# Minibinder mutations at the surface of an anti-sigma factor antagonist

A lone phenylalanine, set in a loop beside a largely helical surface, is the only aromatic residue in this site on a bacterial anti-sigma factor antagonist. Nothing here has been assayed: all structures and effects on binding are model predictions.

Target sequence: MSSTVSVLQPSGILDSTKVESFRQQVEEALAAGADIVLVDLQDISFIDSSGLGALVVVLKKVRAVDRRMYICSVNDQVRMLFELTSMDQVFSVLADRAEFEAKVLNAAE

Starting minibinder, 94 residues: SELILGEALLDLQDEGDSYNPKLLIKFLYEVGKKALKYARKLSPKLVKEIKKFFKSFIKDVEKLIKSGASKKKVRKKVYAGIKRMKAMILSYMQ

The binder meets the target with helices 1, 2 and 4. Every mutation is in the binder, and each candidate is built on and compared with the current lead, initially the starting design.

## Arginine in place of Phe27

Computed against the current lead, arginine in place of Phe27 is negative for binding. The phenylalanine, on helix 2, rests against target Thr85. A flexible, charged chain may be a poor substitute for that ring, but the candidate's pose is too uncertain to tell.

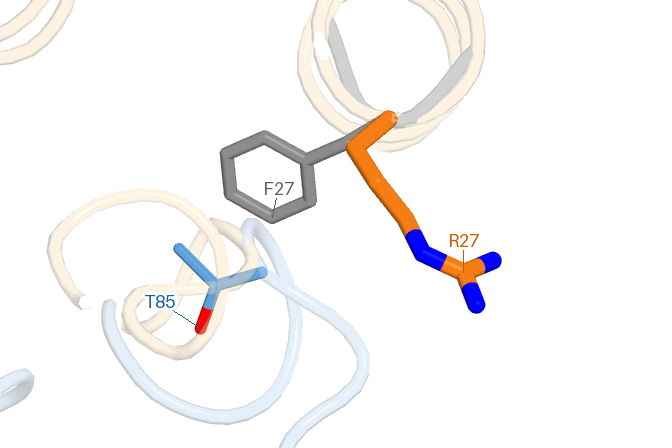
Arginine (new, orange) in place of Phe27 (old, gray), overlaid on the earlier pose, with target Thr85 (blue). Each close-up shows one of several predicted models, with close polar atoms joined by dashes; the description keeps to bonds found in a majority of the models.

## Tyrosine in place of Phe27, glutamate in place of Tyr79

After these mutations, the binder is predicted to hold the target about as tightly as the current lead does. Position 27 stays aromatic, while helix 4 loses the ring touching target Ser49. No reliable pose emerges, the two effects cannot be separated, and neither mutation is kept.

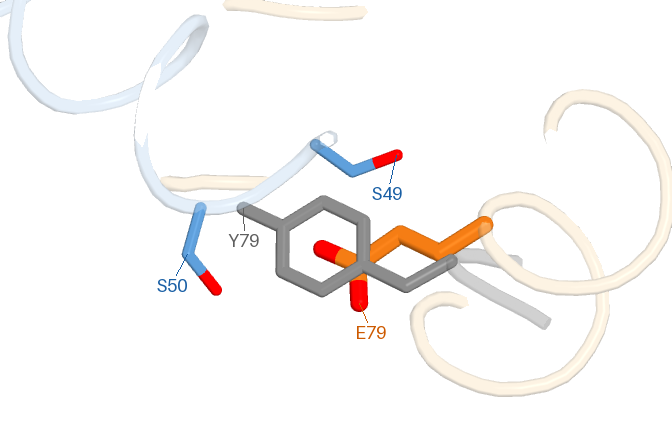
Glutamate in place of Tyr79, with target Ser49 and Ser50.

## Tryptophan in place of Ala35

In this binder, tryptophan at position 35 reduces predicted binding. The helix 2 alanine only grazes target Leu84. A bulky indole may not fit there, though the model cannot place this candidate with confidence.

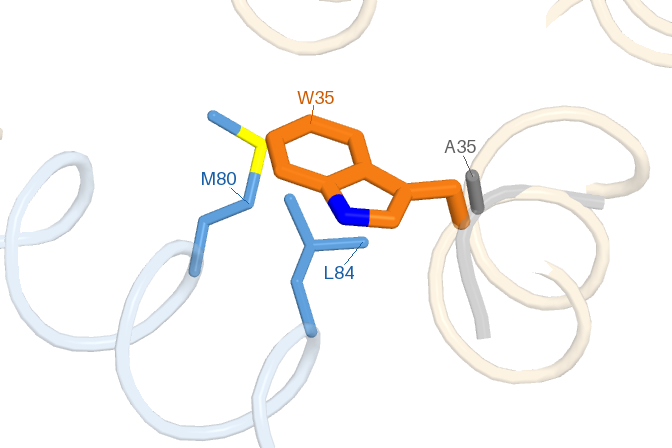
Tryptophan in place of Ala35, overlaid on the earlier pose, with target Met80 and Leu84.

## Leucine in place of Lys34

The computed effect of leucine at position 34 is negative. The helix 2 lysine lies against target Leu84 and hydrogen-bonds to the backbone of target Glu83. Leucine's side chain cannot donate that bond, a plausible cause, although its own contacts are unresolved.

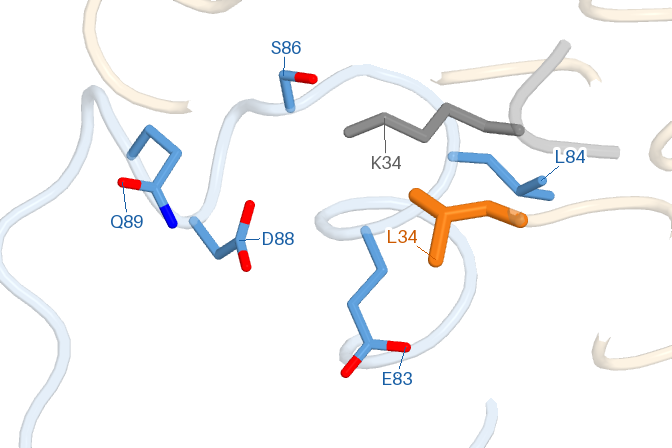
Leucine in place of Lys34, with target Glu83, Leu84 and Ser86.

## Threonine in place of Phe27

With threonine at position 27, the binder is expected to hold on more loosely than the current lead. This short, branched residue probably cannot cover target Thr85 as the ring does, but there is no dependable pose to check.

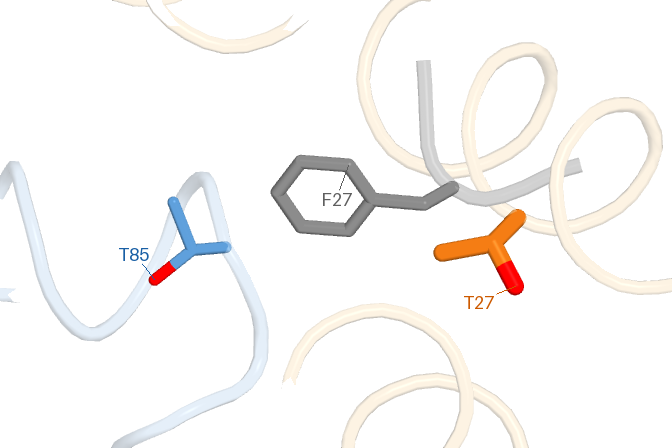
Threonine in place of Phe27, with target Thr85.

## Aspartate in place of Lys83

Aspartate at position 83, on helix 4, greatly boosts predicted binding. The lysine hardly reaches target Ser49. The aspartate sits against target Asp48 and Ser49 and hydrogen-bonds to both the serine's backbone and its side chain. These bonds, well suited to a short carboxylate, apparently outweigh repulsion from Asp48.

Elsewhere, binder Glu2, Gln13 and Lys86 gain contact with target Gln89, Gly53 and Gln77, respectively. This candidate becomes the current lead.

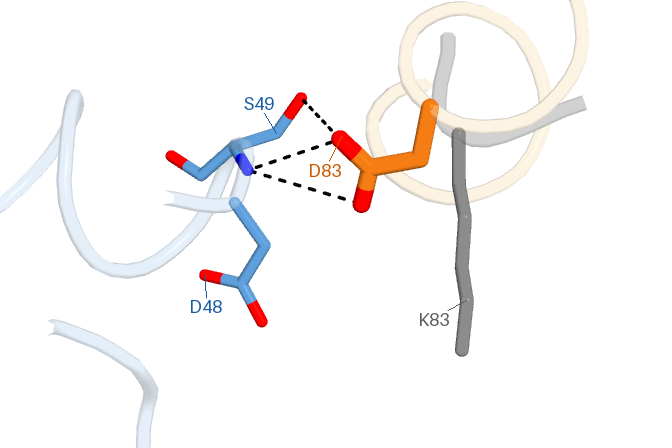
Aspartate in place of Lys83, with target Asp48 and Ser49.

## Isoleucine in place of Lys34, phenylalanine in place of Tyr38

Computed against the current lead, this helix 2 pair is strongly negative for binding. Isoleucine still touches target Leu84 but lacks the bond that the lead's lysine makes to target Ser86. Phenylalanine stays against target Met80 and Glu83 but loses the hydrogen bond to Glu83. Target Leu84 gains binder Val31 as a neighbor while losing binder positions 38 and 86. Removing both polar tips probably drives the loss, in unknown shares.

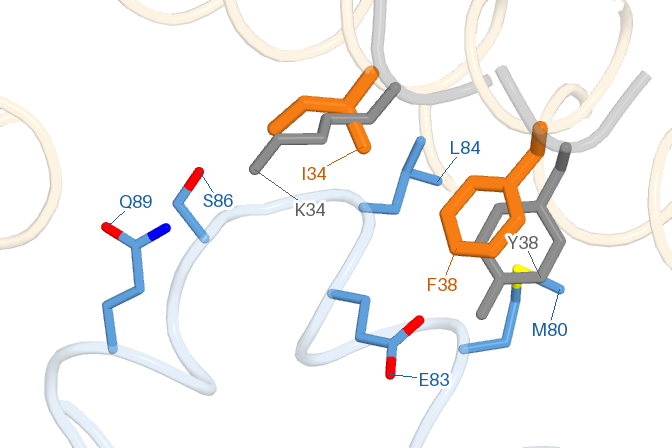
Isoleucine in place of Lys34 and phenylalanine in place of Tyr38, with target Met80, Glu83, Leu84 and Ser86.

## Serine in place of Asp83

After this mutation, the modelled binder holds on far more loosely than the current lead. Serine only brushes target Ser49, giving up the hydrogen bonds there and the contact with target Asp48. Binder Tyr38, Tyr79 and Lys86 also lose packing, while Leu9 and Leu10 gain some. The aspartate's benefit thus seems to come from its carboxylate, beyond simply removing lysine.

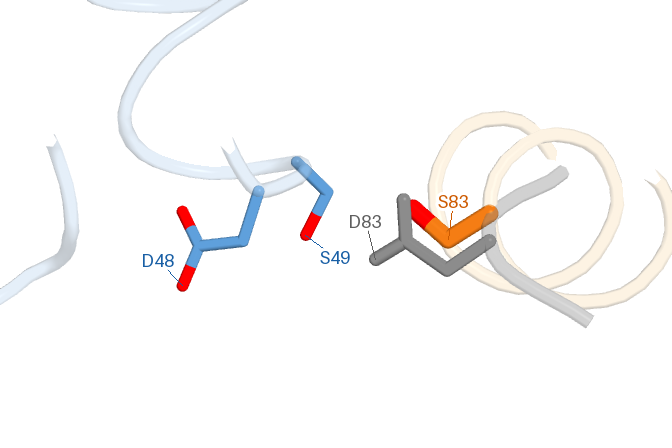
Serine in place of Asp83, with target Asp48 and Ser49.

## Tyrosine in place of Gln13

Tyrosine at position 13, on helix 1, leaves predicted binding essentially unaltered. It keeps glutamine's contact with target Gly53 and trades target Val57 for Leu52 and Val56, while binder Tyr38 loses packing against target Glu83. One nonpolar contact surface seems as good as the other, and Gln13 stays.

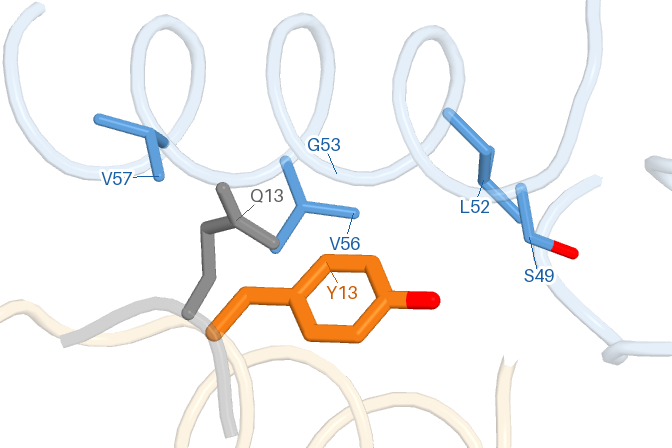
Tyrosine in place of Gln13, with target Leu52, Gly53, Val56 and Val57.

## Methionine in place of Lys34

Against the current lead, methionine at position 34 computes as negative for binding. It preserves lysine's packing against target Leu84 but loses the hydrogen bond to target Ser86. With no other contact changing, this suggests that the amino group matters.

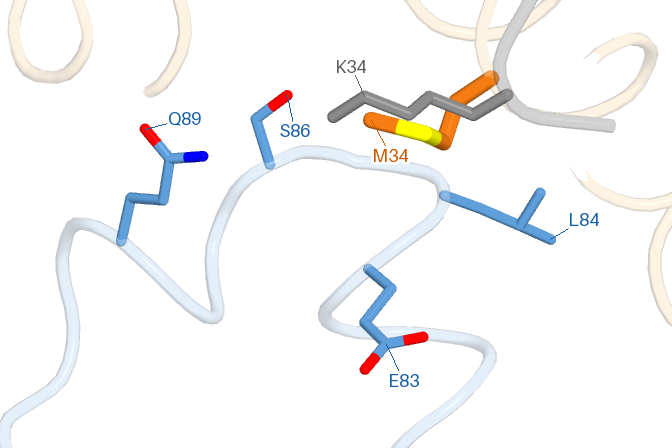
Methionine in place of Lys34, with target Leu84 and Ser86.

## Histidine in place of Phe27

With histidine at position 27, the predicted hold is looser than the current lead's. Histidine still touches target Thr85 and adds a hydrogen bond to its backbone, while binder Tyr38 loses packing against target Glu83. The new bond may not repay the cost of taking a more polar ring out of water.

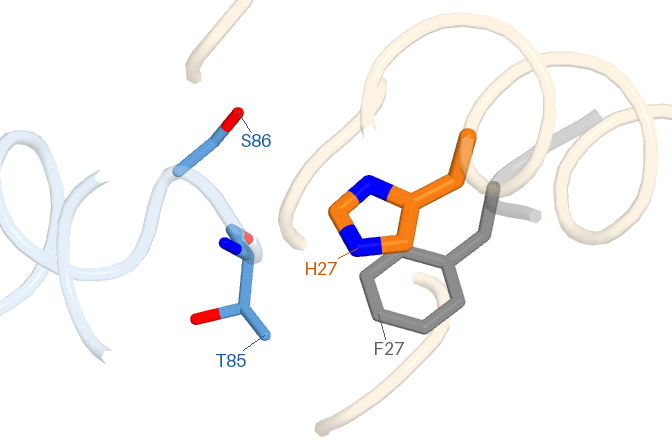
Histidine in place of Phe27, with target Thr85 and Ser86.

## Glutamine in place of Tyr79

In this binder, glutamine at position 79 reduces modelled binding. Tyrosine covers target Ser49 and Ser50, whereas glutamine touches only Ser49, adding a hydrogen bond through its own backbone. The ring's broader coverage appears to be worth more.

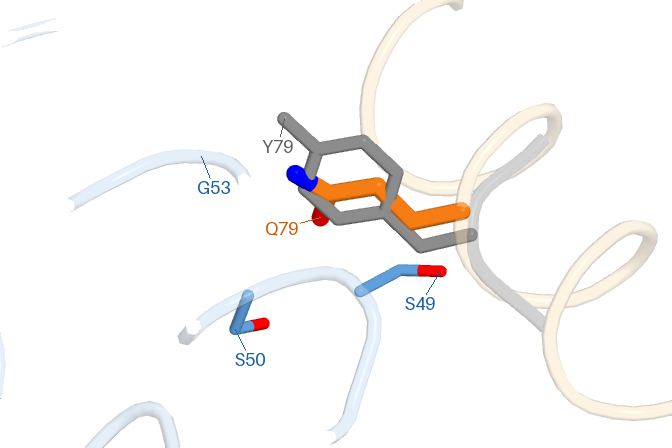
Glutamine in place of Tyr79, with target Ser49, Ser50 and Gly53.

## Alanine in place of Lys86

Computed against the current lead, alanine at position 86 is flat for binding. The helix 4 lysine touches target Phe46, Gln77, Met80, Leu81 and Leu84 and bonds to the backbone of target Ile47. Alanine reaches only Met80, and binder Tyr38, Asp83 and Ile89 lose packing too. The contacts do not explain why this costs so little. Lys86 stays.

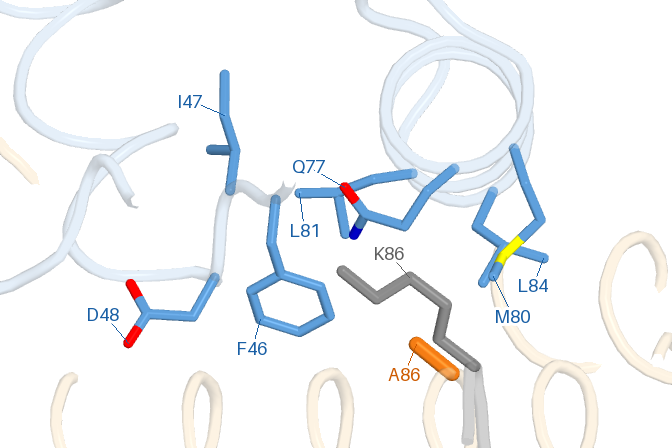
Alanine in place of Lys86, with target Phe46, Ile47, Gln77, Met80, Leu81 and Leu84.

## Valine in place of Ala35

After this mutation, the binder is expected to grip less tightly than the current lead. Valine meets target Leu84, which alanine scarcely reaches, but binder Glu2 and Tyr38 lose packing against target Gln89 and Glu83, respectively. Together with the tryptophan result, this suggests that bulk here disturbs how the binder sits.

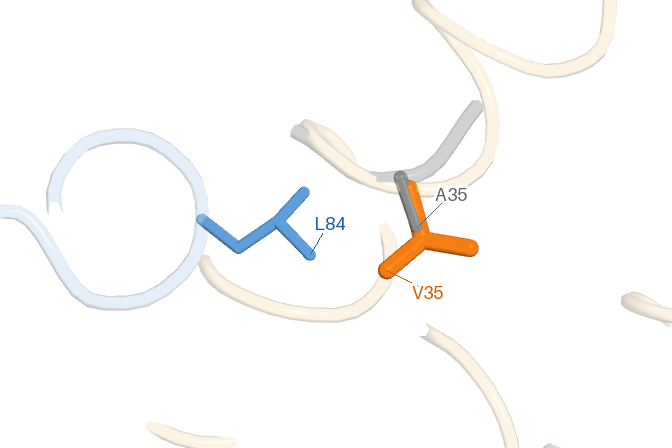
Valine in place of Ala35, with target Leu84.

## Isoleucine in place of Tyr79, glutamate in place of Lys86

Together, these helix 4 mutations reduce predicted binding. Isoleucine retains contact with target Ser49 and Ser50. Glutamate hydrogen-bonds to target Gln77 but loses target Phe46 and the bond to the Ile47 backbone, and binder Gln13 leaves target Val57. Either the missing ring or the reversed charge could be responsible.

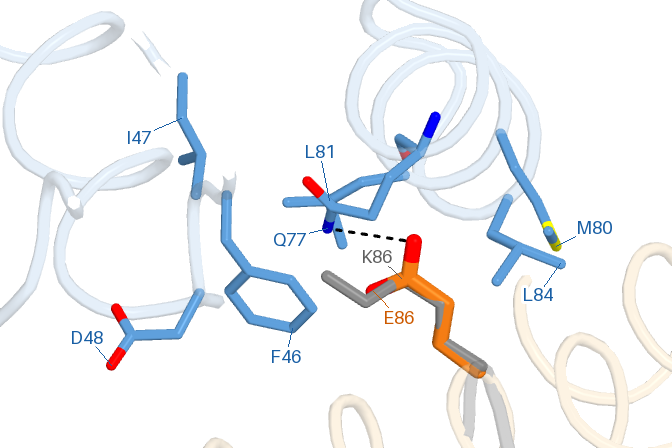
Glutamate in place of Lys86, with target Phe46, Ile47, Gln77 and Met80.

## Asparagine in place of Phe27, leucine in place of Ile89

The computed effect of this pair is negative. Asparagine gives up target Thr85 and finds no lasting partner. Leucine, on helix 4, keeps target Met80 and adds Leu84. Binder Leu9 shifts from target Met87 to Thr85, and binder Leu90 gains target Gln77. Losing the ring would fit the other position 27 results, but this candidate does not isolate it.

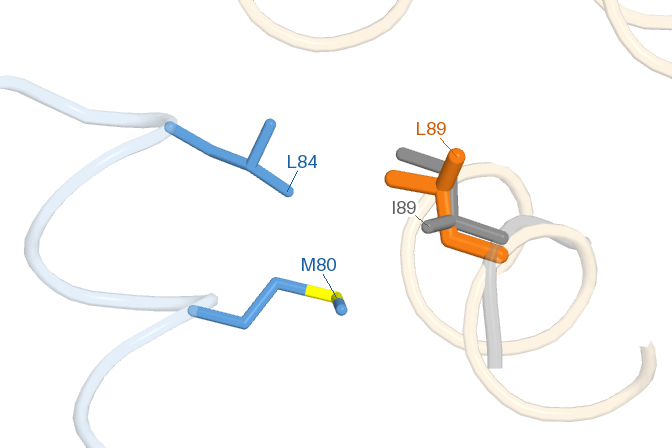
Leucine in place of Ile89, with target Met80 and Leu84.

## Alanine in place of Gly6, phenylalanine in place of Leu9

After these helix 1 mutations, the binder is predicted to hold on more tightly than the current lead. Alanine, like glycine, only skims the target near Met87. Phenylalanine keeps leucine's contacts with target Leu52 and Met87 but drops Val56. Binder Leu3 gains target Gln89, and binder Leu10 gains target Met87 while exchanging its packing against target Lys60 for a backbone hydrogen bond. Binder Gln13 and Tyr38 lose some packing.

Alanine may steady the helix and the ring may fill the nonpolar patch better, but neither can be credited alone. Both carry forward into the current lead.

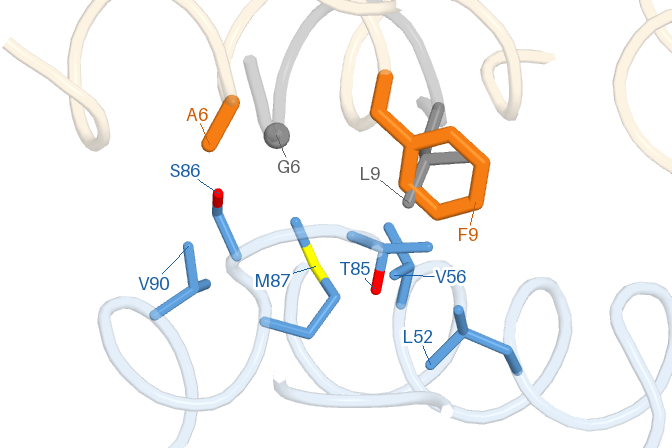
Alanine in place of Gly6 and phenylalanine in place of Leu9, with target Leu52, Val56, Met87 and Val90.

## Arginine in place of Lys34, valine in place of Ile82

In this binder, the pair lowers expected binding. Arginine keeps target Leu84 and the bond to target Ser86, but loses the lead's bond to the backbone of target Glu83. On helix 4, the shorter valine nearly loses isoleucine's contact with target Thr85. Either loss could account for the result.

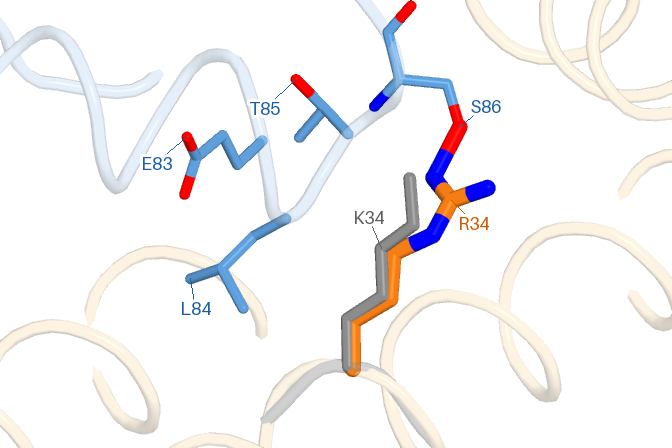
Arginine in place of Lys34, with target Glu83, Leu84 and Ser86.

## Glutamine in place of Glu7, alanine in place of Lys86

Computed against the current lead, these mutations are flat for binding. Neither residue at position 7, on helix 1, engages the target consistently, and alanine again touches only target Met80. Among other shifts, binder Ile89 and Leu90 reach target Leu84 and Phe46, respectively, perhaps compensating, while binder Glu2 loses its bond to target Gln89. Neither mutation is kept.

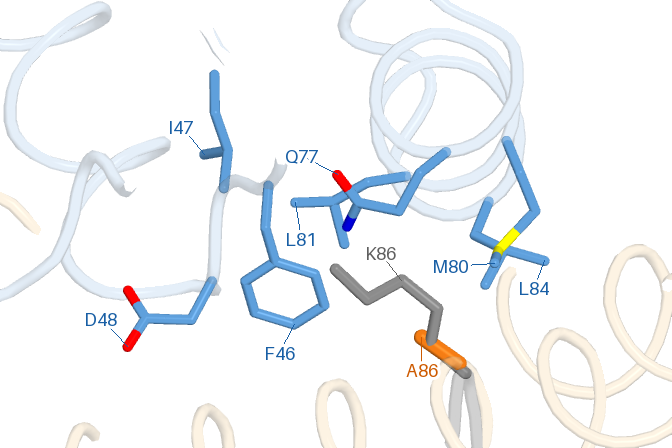
Alanine in place of Lys86, with target Phe46, Met80 and Leu84.

## The resulting design and the target's preferences

The best design overall carries alanine in place of Gly6, phenylalanine in place of Leu9 and aspartate in place of Lys83. It is predicted to bind far better than the start, with a confidently modelled interface.

Final sequence: SELILAEAFLDLQDEGDSYNPKLLIKFLYEVGKKALKYARKLSPKLVKEIKKFFKSFIKDVEKLIKSGASKKKVRKKVYAGIDRMKAMILSYMQ

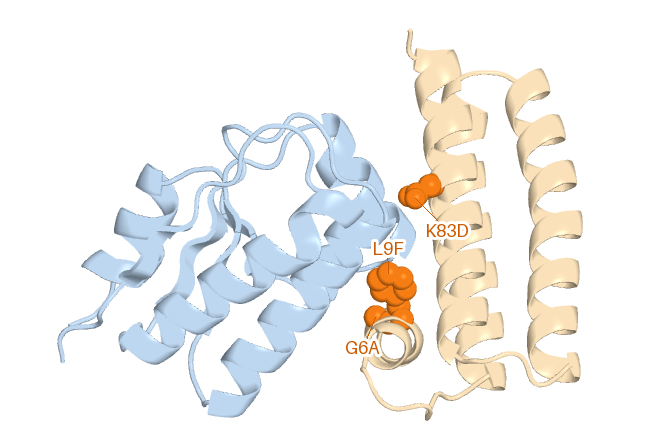
The whole final complex, with the target pale blue, the binder pale orange and the side chains that differ from the start as orange spheres.

The predictions most clearly favor aspartate at binder position 83, hydrogen-bonded to target Ser49 despite the neighboring acid. Lysine and serine fare far worse there. Nearby, binder Tyr79 is preferred to glutamine for covering target Ser49 and Ser50.

On helix 2, they favor a largely nonpolar aromatic ring at position 27 against target Thr85, a small residue at 35, and lysine at 34 to combine packing on target Leu84 with hydrogen bonding. Binder Tyr38, bonded to target Glu83, also looks worth keeping, though it is only changed in a pair. On helix 1, they favor Ala6 and Phe9 together, with Phe9 and Leu10 covering the target's nonpolar patch of Leu52, Val56, Met87 and Val90. Binder Asp11 and Asp14 form salt bridges to target Lys60, but their value is untested.

The predictions disfavor small or strongly polar residues at binder position 27, purely nonpolar ones at 34 and extra bulk at 35. They tolerate tyrosine at 13 and alanine at 86, so a residue's many contacts need not mean that the target depends on it.